The target is a thermophilic glucose-6-phosphate isomerase from the Rhizobium/Agrobacterium group, possibly a single domain of it.

Target sequence: MILNAMNWDTLKHEYGLDAKRLMPWATLKAPFEGAWCVVRPNSQTTRHAHSDRELFIGVEGEALVTVGDEVHRIRKGDFLAIPPAVEHHVENPNSVDFQMMSLWWDNDLASRYLEGENVSHG

Starting binder sequence: GYVDIRVDRDRRRPPSTLDVSGPEAPMEAYLAGLVARARGMSVVVRVPERDAEEVLRVLRRHGLL

Structure prediction before any mutation:
Amino acid sequence: MILNAMNWDTLKHEYGLDAKRLMPWATLKAPFEGAWCVVRPNSQTTRHAHSDRELFIGVEGEALVTVGDEVHRIRKGDFLAIPPAVEHHVENPNSVDFQMMSLWWDNDLASRYLEGENVSHG
Amino acid sequence: GYVDIRVDRDRRRPPSTLDVSGPEAPMEAYLAGLVARARGMSVVVRVPERDAEEVLRVLRRHGLL
Repeated sequence: MILNAMNWDTLKHEYGLDAKRLMPWATLKAPFEGAWCVVRPNSQTTRHAHSDRELFIGVEGEALVTVGDEVHRIRKGDFLAIPPAVEHHVENPNSVDFQMMSLWWDNDLASRYLEGENVSHG
Repeated sequence: GYVDIRVDRDRRRPPSTLDVSGPEAPMEAYLAGLVARARGMSVVVRVPERDAEEVLRVLRRHGLL
């Protein structure tokens, strides 16, 4: 099915946020994985690091993102790039949900895809 | 120096800015371009001059300029 519809009642709690992963999604061939993420009021995600590159895209509300030694506010329409192997976490000190799309990828696979190779995540 | 690359031409809205550099820059710019077009957003990708040629080539190849 080309529509991957949201069901707000079935988000999975992962790493301190509630998420809907984009994959598996049979009709999407992409060099990345991703999730719609909700950081609840007065909550924060676990701190972690990973080798995949990651991009946060603010959709609704605002939050604080710690990336290594830097703290950034992310709001609707903001893009925030997470470098590989750097600890990060998201904190929502506000009274309303913060919502974002998170996308992550292996850089070697992504580079091959961008050069026109028939590869995808999955 | 750096180069500012505007991905969406909707001048009625203030642009979001994304700083990208190094080996991640092409994929980050590509994703920003896809999201900007899908949402009707204006995005400026700021990239160091040394990375700009590759980022521009990727964006052109994928129809995002």

All structures and binding effects described here were predicted by computation, and none was measured.

## Variant 1: position 61

Mutating Arg61 to Glu, in the binder's second helix, gave a variant that ranked worse than the starting design. The mutation reversed a charge, but neither sequence could be placed reliably on the target, so no contact accounted for the drop. The starting design remained the parent sequence.

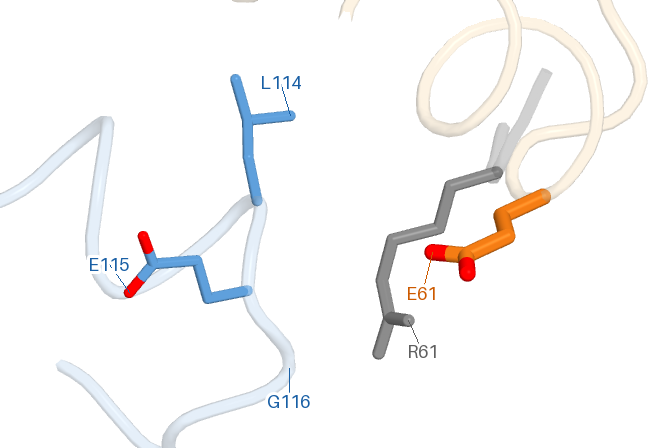
Arg61 to Glu near target Leu114, Glu115 and Gly116, with the old side chain in gray, the new one in orange and target residues in blue. These views use one predicted model apiece and draw its polar contacts as dashes; the description keeps to bonds found in a majority of the models.

## Variant 2: positions 18 and 30

Leu18 to Tyr, in the binder's second strand, was paired with Tyr30 to Glu in its first helix. The variant scored below the parent sequence and was dropped. One position gained an aromatic ring while the other traded its ring for a charge, but the docking stayed too uncertain to interpret either change.

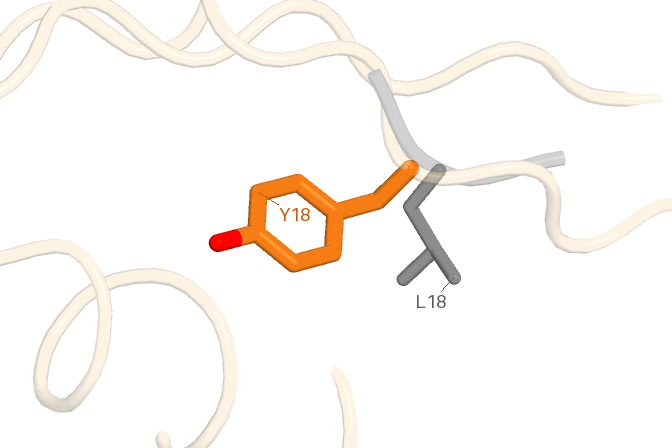
Leu18 to Tyr, with the old binder superimposed on the new pose and no target residue near enough to draw.

## Variant 3: positions 28 and 30

With Glu28 to Arg and Tyr30 to Ala, both in the first helix, the binder ranked worse. Reversing a charge and removing a large side chain produced no dependable binding mode, and neither mutation was kept.

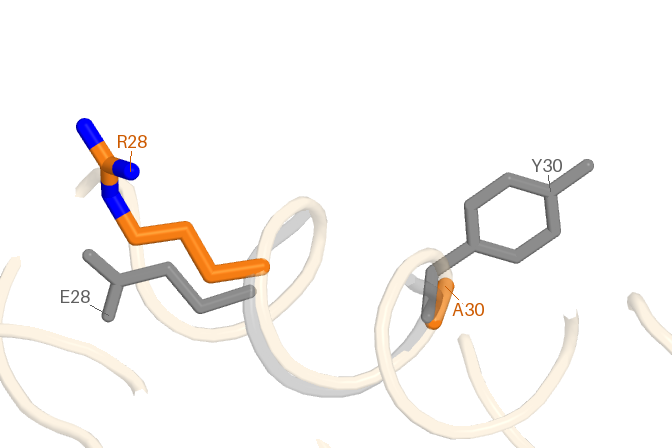
Glu28 to Arg and Tyr30 to Ala, with the old binder overlaid on the new pose and no target residue within drawing range.

## Variant 4: positions 27 and 30

Met27 to Tyr together with Tyr30 to Ile scored below the parent sequence. The pair in effect moved an aromatic ring about one turn along the first helix. The binder's placement was still unresolved, leaving the loss unexplained, and the variant was discarded.

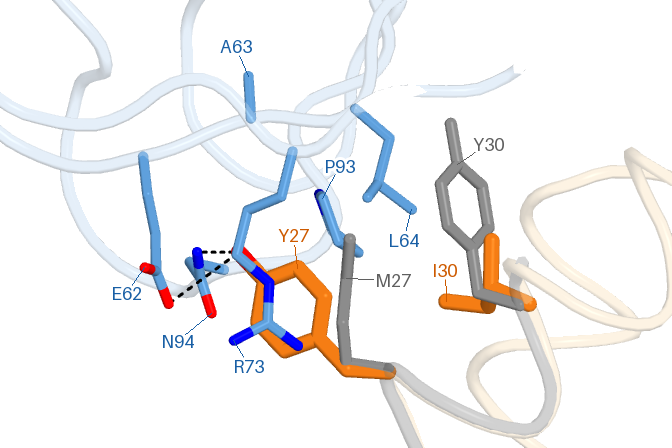
Met27 to Tyr and Tyr30 to Ile, with the old binder superimposed on the new pose, near target Glu62, Leu64, Arg73 and Pro93.

## Variant 5: positions 24 and 30

A variant carrying Glu24 to Gln and Tyr30 to Phe ranked about level with the parent sequence. These conservative first-helix mutations removed a charge and a hydroxyl while preserving shape. No well-defined interface emerged, and the starting design stayed in place.

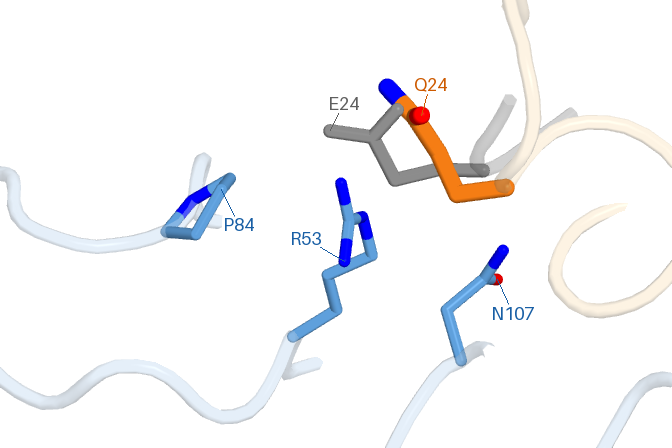
Glu24 to Gln beside target Arg53, Pro84 and Asn107.

## Variant 6: positions 23 and 35

Pro23 to Glu, in the loop before the first helix, was combined with Val35 to Trp within that helix. This variant ranked far better and became the parent sequence.

For the first time, the binder adopted a credible position on the target. Its Trp35 lay against target Ile57, Val59, Phe79 and Met101, a nonpolar patch of strand residues well suited to a broad indole ring. Its Glu23 formed a salt bridge with target Arg53 and a backbone hydrogen bond to target Asn107. A hydrophobic anchor and a charge pair plausibly fixed the helix at both ends, although their separate contributions were unknown.

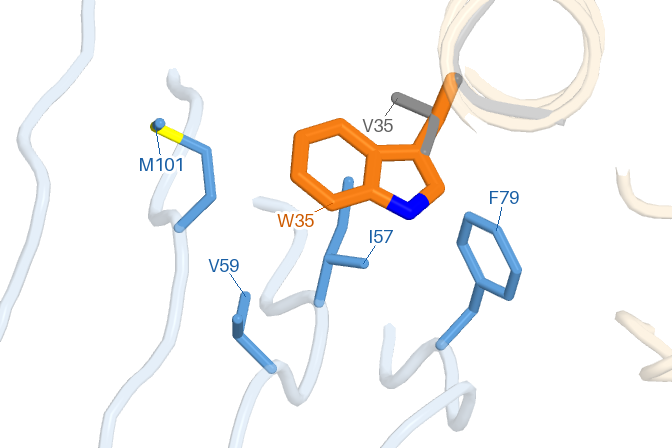
Val35 to Trp among target Ile57, Val59, Phe79 and Met101.

## Variant 7: positions 18, 54 and 58

Leu18 to Ala, along with Glu54 to Arg and Val58 to Ile in the second helix, scored far below the parent sequence. Binder Leu18 had rested on target Phe79 and binder Val58 on target Leu114, while binder Glu54 sat close to the like-charged target Glu115.

An arginine might have been expected to relieve that repulsion, yet the variant lost its defined pose and was set aside. Shortening Leu18 or crowding position 58 could have been responsible, but the three effects could not be separated.

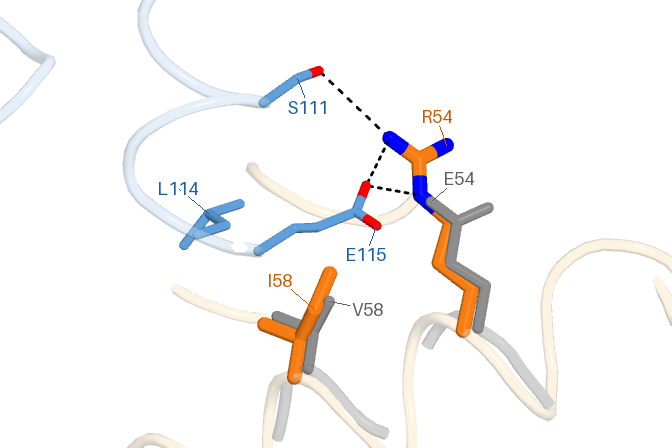
Glu54 to Arg and Val58 to Ile opposite target Ser111, Leu114 and Glu115.

## Variant 8: positions 24 and 31

The first-helix mutations Glu24 to His and Leu31 to Lys ranked far worse and were not retained. In the parent sequence, Glu24 had lain against target Arg53 and formed a salt bridge with it, and Leu31 had nestled among target Phe32, Leu55, Leu103 and Trp105.

The variant no longer docked convincingly. Histidine lacks the negative charge for that salt bridge, and lysine would bring a charge into a hydrophobic pocket, so either could have disrupted the interface.

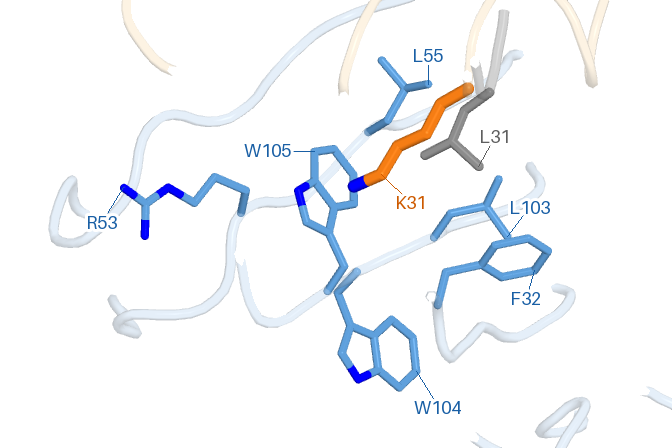
Leu31 to Lys, with the variant overlaid on the earlier design's pose, among target Phe32, Leu55, Leu103 and Trp105.

## Variant 9: positions 18, 32 and 61

Leu18 to Val, Ala32 to His and Arg61 to Trp together ranked worse, leaving the parent sequence unchanged. The shorter Val18 lost leucine's contact with target Phe79, whereas His32 touched that ring as alanine had. Trp61 lay against target Gly116, where arginine had met target Glu115.

Binder Ser16 also lost its contact with target Phe79 and its hydrogen bond to the backbone of target Gly77, and binder Glu23 lost its bond to target Asn107. The pattern suggested that the binder's second strand had loosened from the target.

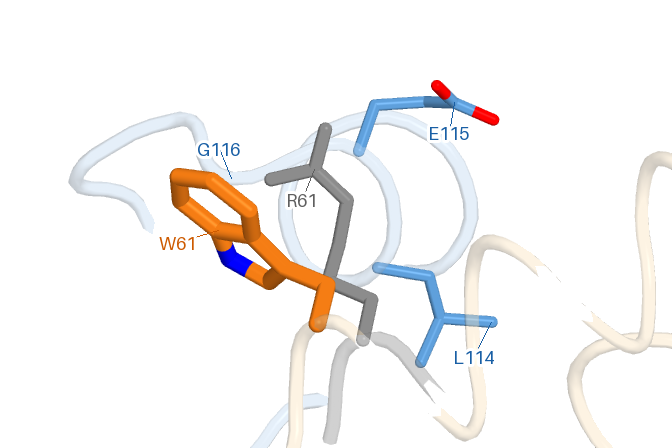
Arg61 to Trp beside target Leu114, Glu115 and Gly116.

## Variant 10: positions 23, 24 and 61

Combining Glu23 to Arg, Glu24 to Asp and Arg61 to His put the variant below the parent sequence, and it was dropped. Binder Asp24 preserved the packing and salt bridge with target Arg53. Binder Arg23, however, lost both its salt bridge to that residue and the bond to target Asn107, and merely grazed target Asn107 and Asp108.

Binder His61 gave up the contact with target Glu115 and only brushed target Leu114 and Gly116. A positive charge replacing a partner of Arg53 was a likely cost, though position 61 may have contributed.

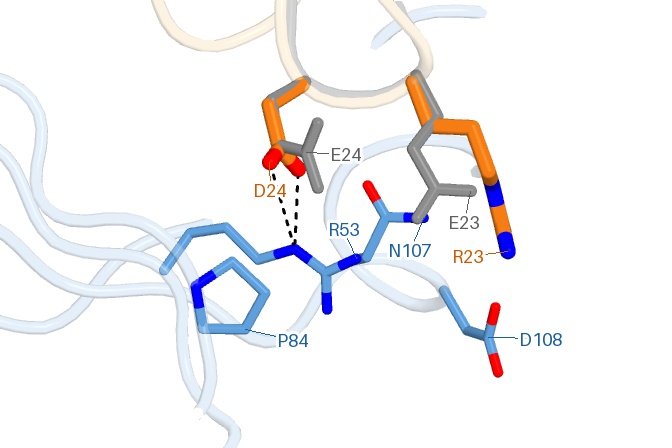
Glu23 to Arg and Glu24 to Asp near target Arg53, Pro84, Asn107 and Asp108.

## Variant 11: positions 18 and 28

Leu18 to Phe with Glu28 to Leu scored above the parent sequence, and both mutations were carried forward. Where Leu18 had reached only target Phe79, Phe18 also covered target Leu55 and Ala81. Binder Leu28 kept glutamate's contact with target Trp105 and likewise extended to Leu55 and Ala81.

The two side chains thus converged on one nonpolar surface, which probably suited leucine better than a carboxylate. The gain came even though binder Ser16 lost its contact with target Phe79 and binder Glu23 its hydrogen bond to target Asn107.

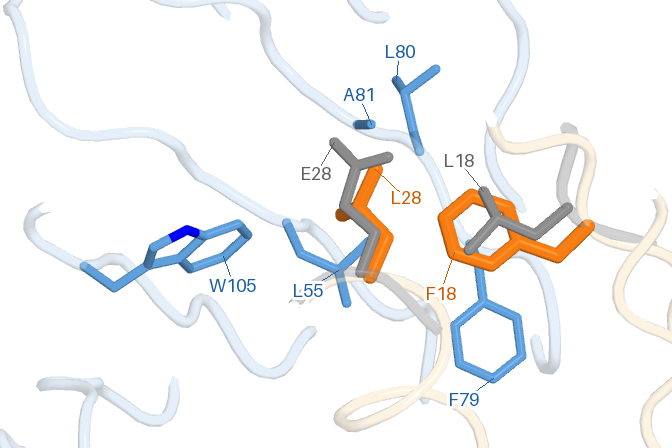
Leu18 to Phe and Glu28 to Leu against target Leu55, Phe79, Ala81 and Trp105.

## Variant 12: positions 31 and 35

Introducing Leu31 to Ile and Trp35 to Leu gave a variant that ranked far worse and was discarded. Binder Ile31 retained all of leucine's partners, target Phe32, Leu55, Leu103 and Trp105. Binder Leu35 still met target Ile57 and Phe79 but fell short of Val59 and Met101, and binder Ala32 lost touch with Phe79.

Both mutations were hydrophobic, so shape and size evidently mattered. The contacts pointed to the missing tryptophan, but a cost from placing beta-branched isoleucine in the helix could not be excluded.

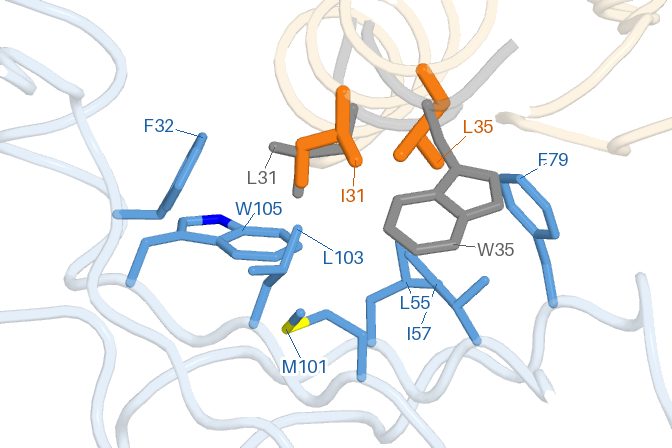
Leu31 to Ile and Trp35 to Leu facing target Phe32, Leu55, Ile57, Phe79, Met101, Leu103 and Trp105.

## Variant 13: position 24

On its own, Glu24 to Asp ranked better and joined the parent sequence. Both side chains lay against target Arg53 and formed a salt bridge with it, so the contacts did not explain the gain. The shorter aspartate may have held the charge pair with less flexibility, or suited the start of the helix. The result also suggested that the other mutations in variant 10 had caused its decline.

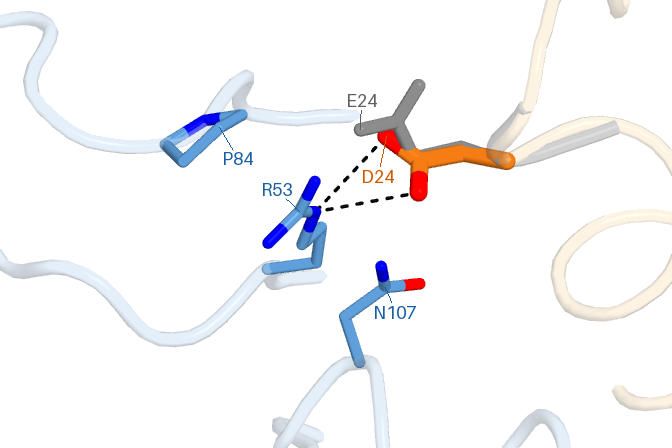
Glu24 to Asp next to target Arg53, Pro84 and Asn107.

## Variant 14: positions 1, 9 and 39

Gly1 to Ser and Arg9 to Tyr, both in loops, accompanied Arg39 to Met in the first helix. The variant scored above the parent sequence and replaced it.

None of the new side chains made lasting contact with the target, and of the old ones only Arg39 had skimmed it, at Val59. Binder Ser16 did regain its contact with target Phe79. The benefit may have been indirect, through the binder's fold or its reduced positive charge, and could not be assigned to one mutation.

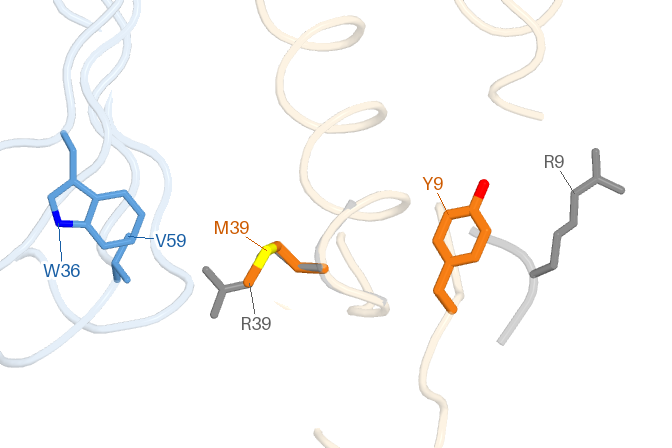
Arg9 to Tyr and Arg39 to Met, with target Trp36 and Val59.

## Variant 15: positions 17, 49 and 56

Thr17 to Pro in the second strand, plus Glu49 to Arg and Leu56 to Glu in the second helix, left the ranking essentially unchanged. None of these positions engaged the target consistently before or after, which may explain why such drastic substitutions were tolerated. Binder Ser16 again lost its contact with target Phe79, suggesting that this contact mattered little. The parent sequence was kept.

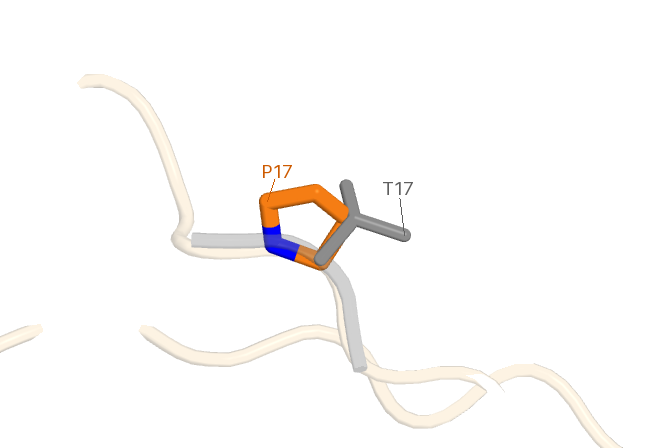
Thr17 to Pro, with no target residue close enough to show.

## Variant 16: positions 16 and 54

The variant with Ser16 to Asp and Glu54 to Met ranked worse and was not adopted. Binder Ser16 had hydrogen-bonded to the backbone of target Gly77 and leaned on target Phe79, whereas Asp16 kept only a glancing contact with Gly77. Binder Phe18 also lost target Ala81, while binder Tyr30 gained target Pro31.

Binder Met54 removed the like-charge pairing with target Glu115 but scarcely reached that residue. Any relief there was apparently outweighed, perhaps by the poorer seating of the binder's second strand.

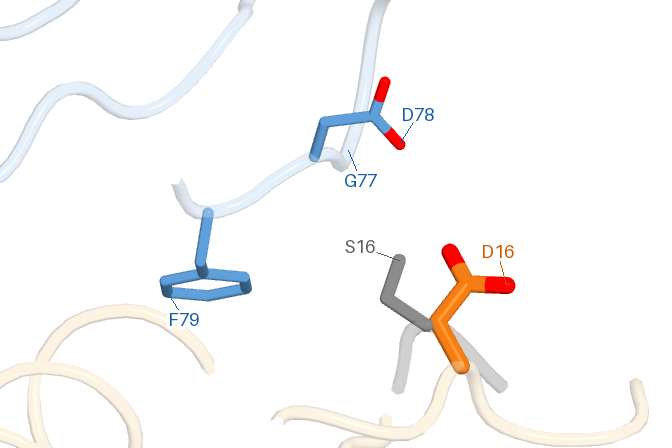
Ser16 to Asp beside target Gly77, Asp78 and Phe79.

## Variant 17: position 18

Reverting Phe18 to Leu scored below the parent sequence, so phenylalanine stayed. Leucine held on to target Phe79 but no longer reached target Leu55 or Ala81, and a new contact between binder Tyr30 and target Pro31 did not make up the difference. This single mutation showed that Phe18 contributed in its own right, most likely by spanning more of the nonpolar surface.

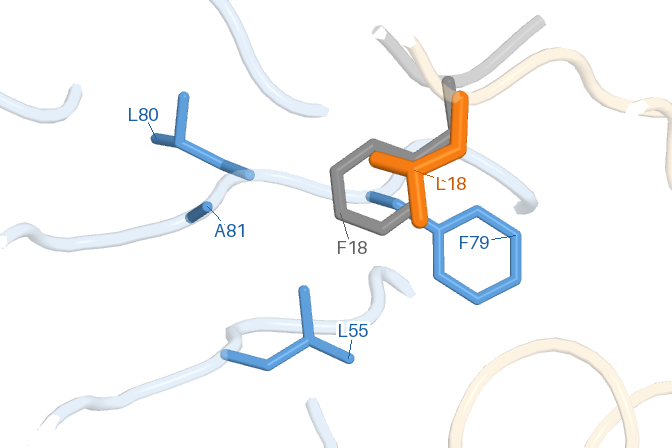
Phe18 to Leu facing target Leu55, Phe79, Leu80 and Ala81.

## Variant 18: positions 13, 35 and 42

Arg13 to Glu in a loop, Trp35 to Val, and Ser42 to Thr in the third strand together ranked worse and were not kept. Binder positions 13 and 42 had no stable contact with the target in either form. Binder Val35 touched target Ile57 and Phe79 but, like leucine earlier, missed Val59 and Met101, and binder Ser16 slipped off Phe79. The smaller side chain at position 35 was the most plausible cause, although it was not tested alone.

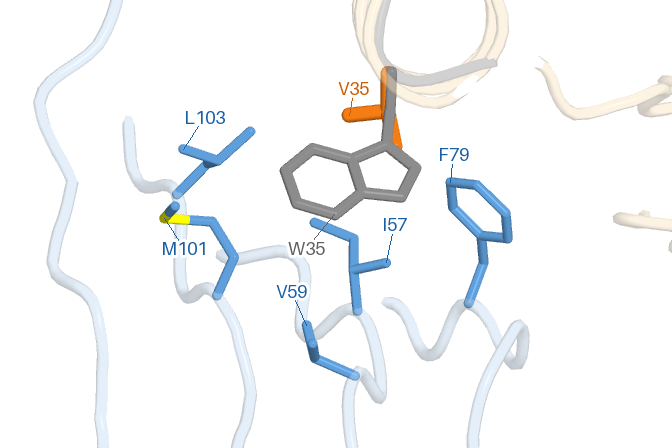
Trp35 to Val among target Ile57, Val59, Phe79, Met101 and Leu103.

## Final design and interface preferences

Variant 14 was the best design overall, ranking far better than the start and having a confidently predicted interface. It carried Gly1 to Ser, Arg9 to Tyr, Leu18 to Phe, Pro23 to Glu, Glu24 to Asp, Glu28 to Leu, Val35 to Trp and Arg39 to Met.

Final binder sequence: SYVDIRVDYDRRRPPSTFDVSGEDAPMLAYLAGLWARAMGMSVVVRVPERDAEEVLRVLRRHGLL

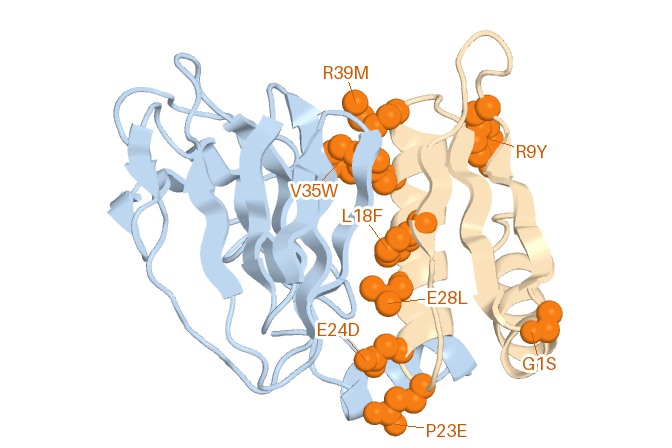
The final complex, with the target in pale blue, the binder in pale orange and side chains that differ from the start as orange spheres.

The predictions favored broad hydrophobic coverage of the target's strands. Binder position 35 did best with tryptophan, which spanned target Ile57, Val59, Phe79 and Met101. Binder Leu31 filled the pocket lined by target Phe32, Leu55, Leu103 and Trp105, while binder Phe18 and Leu28 shared target Leu55 and Ala81. Binder Ala32 and Val43 completed the packing around target Phe79.

At the edges, the models favored acidic residues at binder positions 23 and 24 to pair with target Arg53, with aspartate preferred over glutamate at 24. Serine at binder position 16 supplied a hydrogen bond to the backbone of target Gly77. Binder Met27, Tyr30, Val58 and His62 gathered around target Leu114, with Tyr30 hydrogen-bonding to target Tyr113, and binder Arg57 formed a salt bridge with target Glu115. These last contacts were modelled but never tested individually.

The predictions argued against smaller side chains at binder positions 18 and 35, a charge at 31, aspartate at 16, and loss of the acids facing target Arg53, though only position 18 was isolated among these. Binder Glu54 remained close to target Glu115, but both variants that replaced it, each alongside other mutations, ranked worse, so removing that like charge had no demonstrated benefit for predicted binding.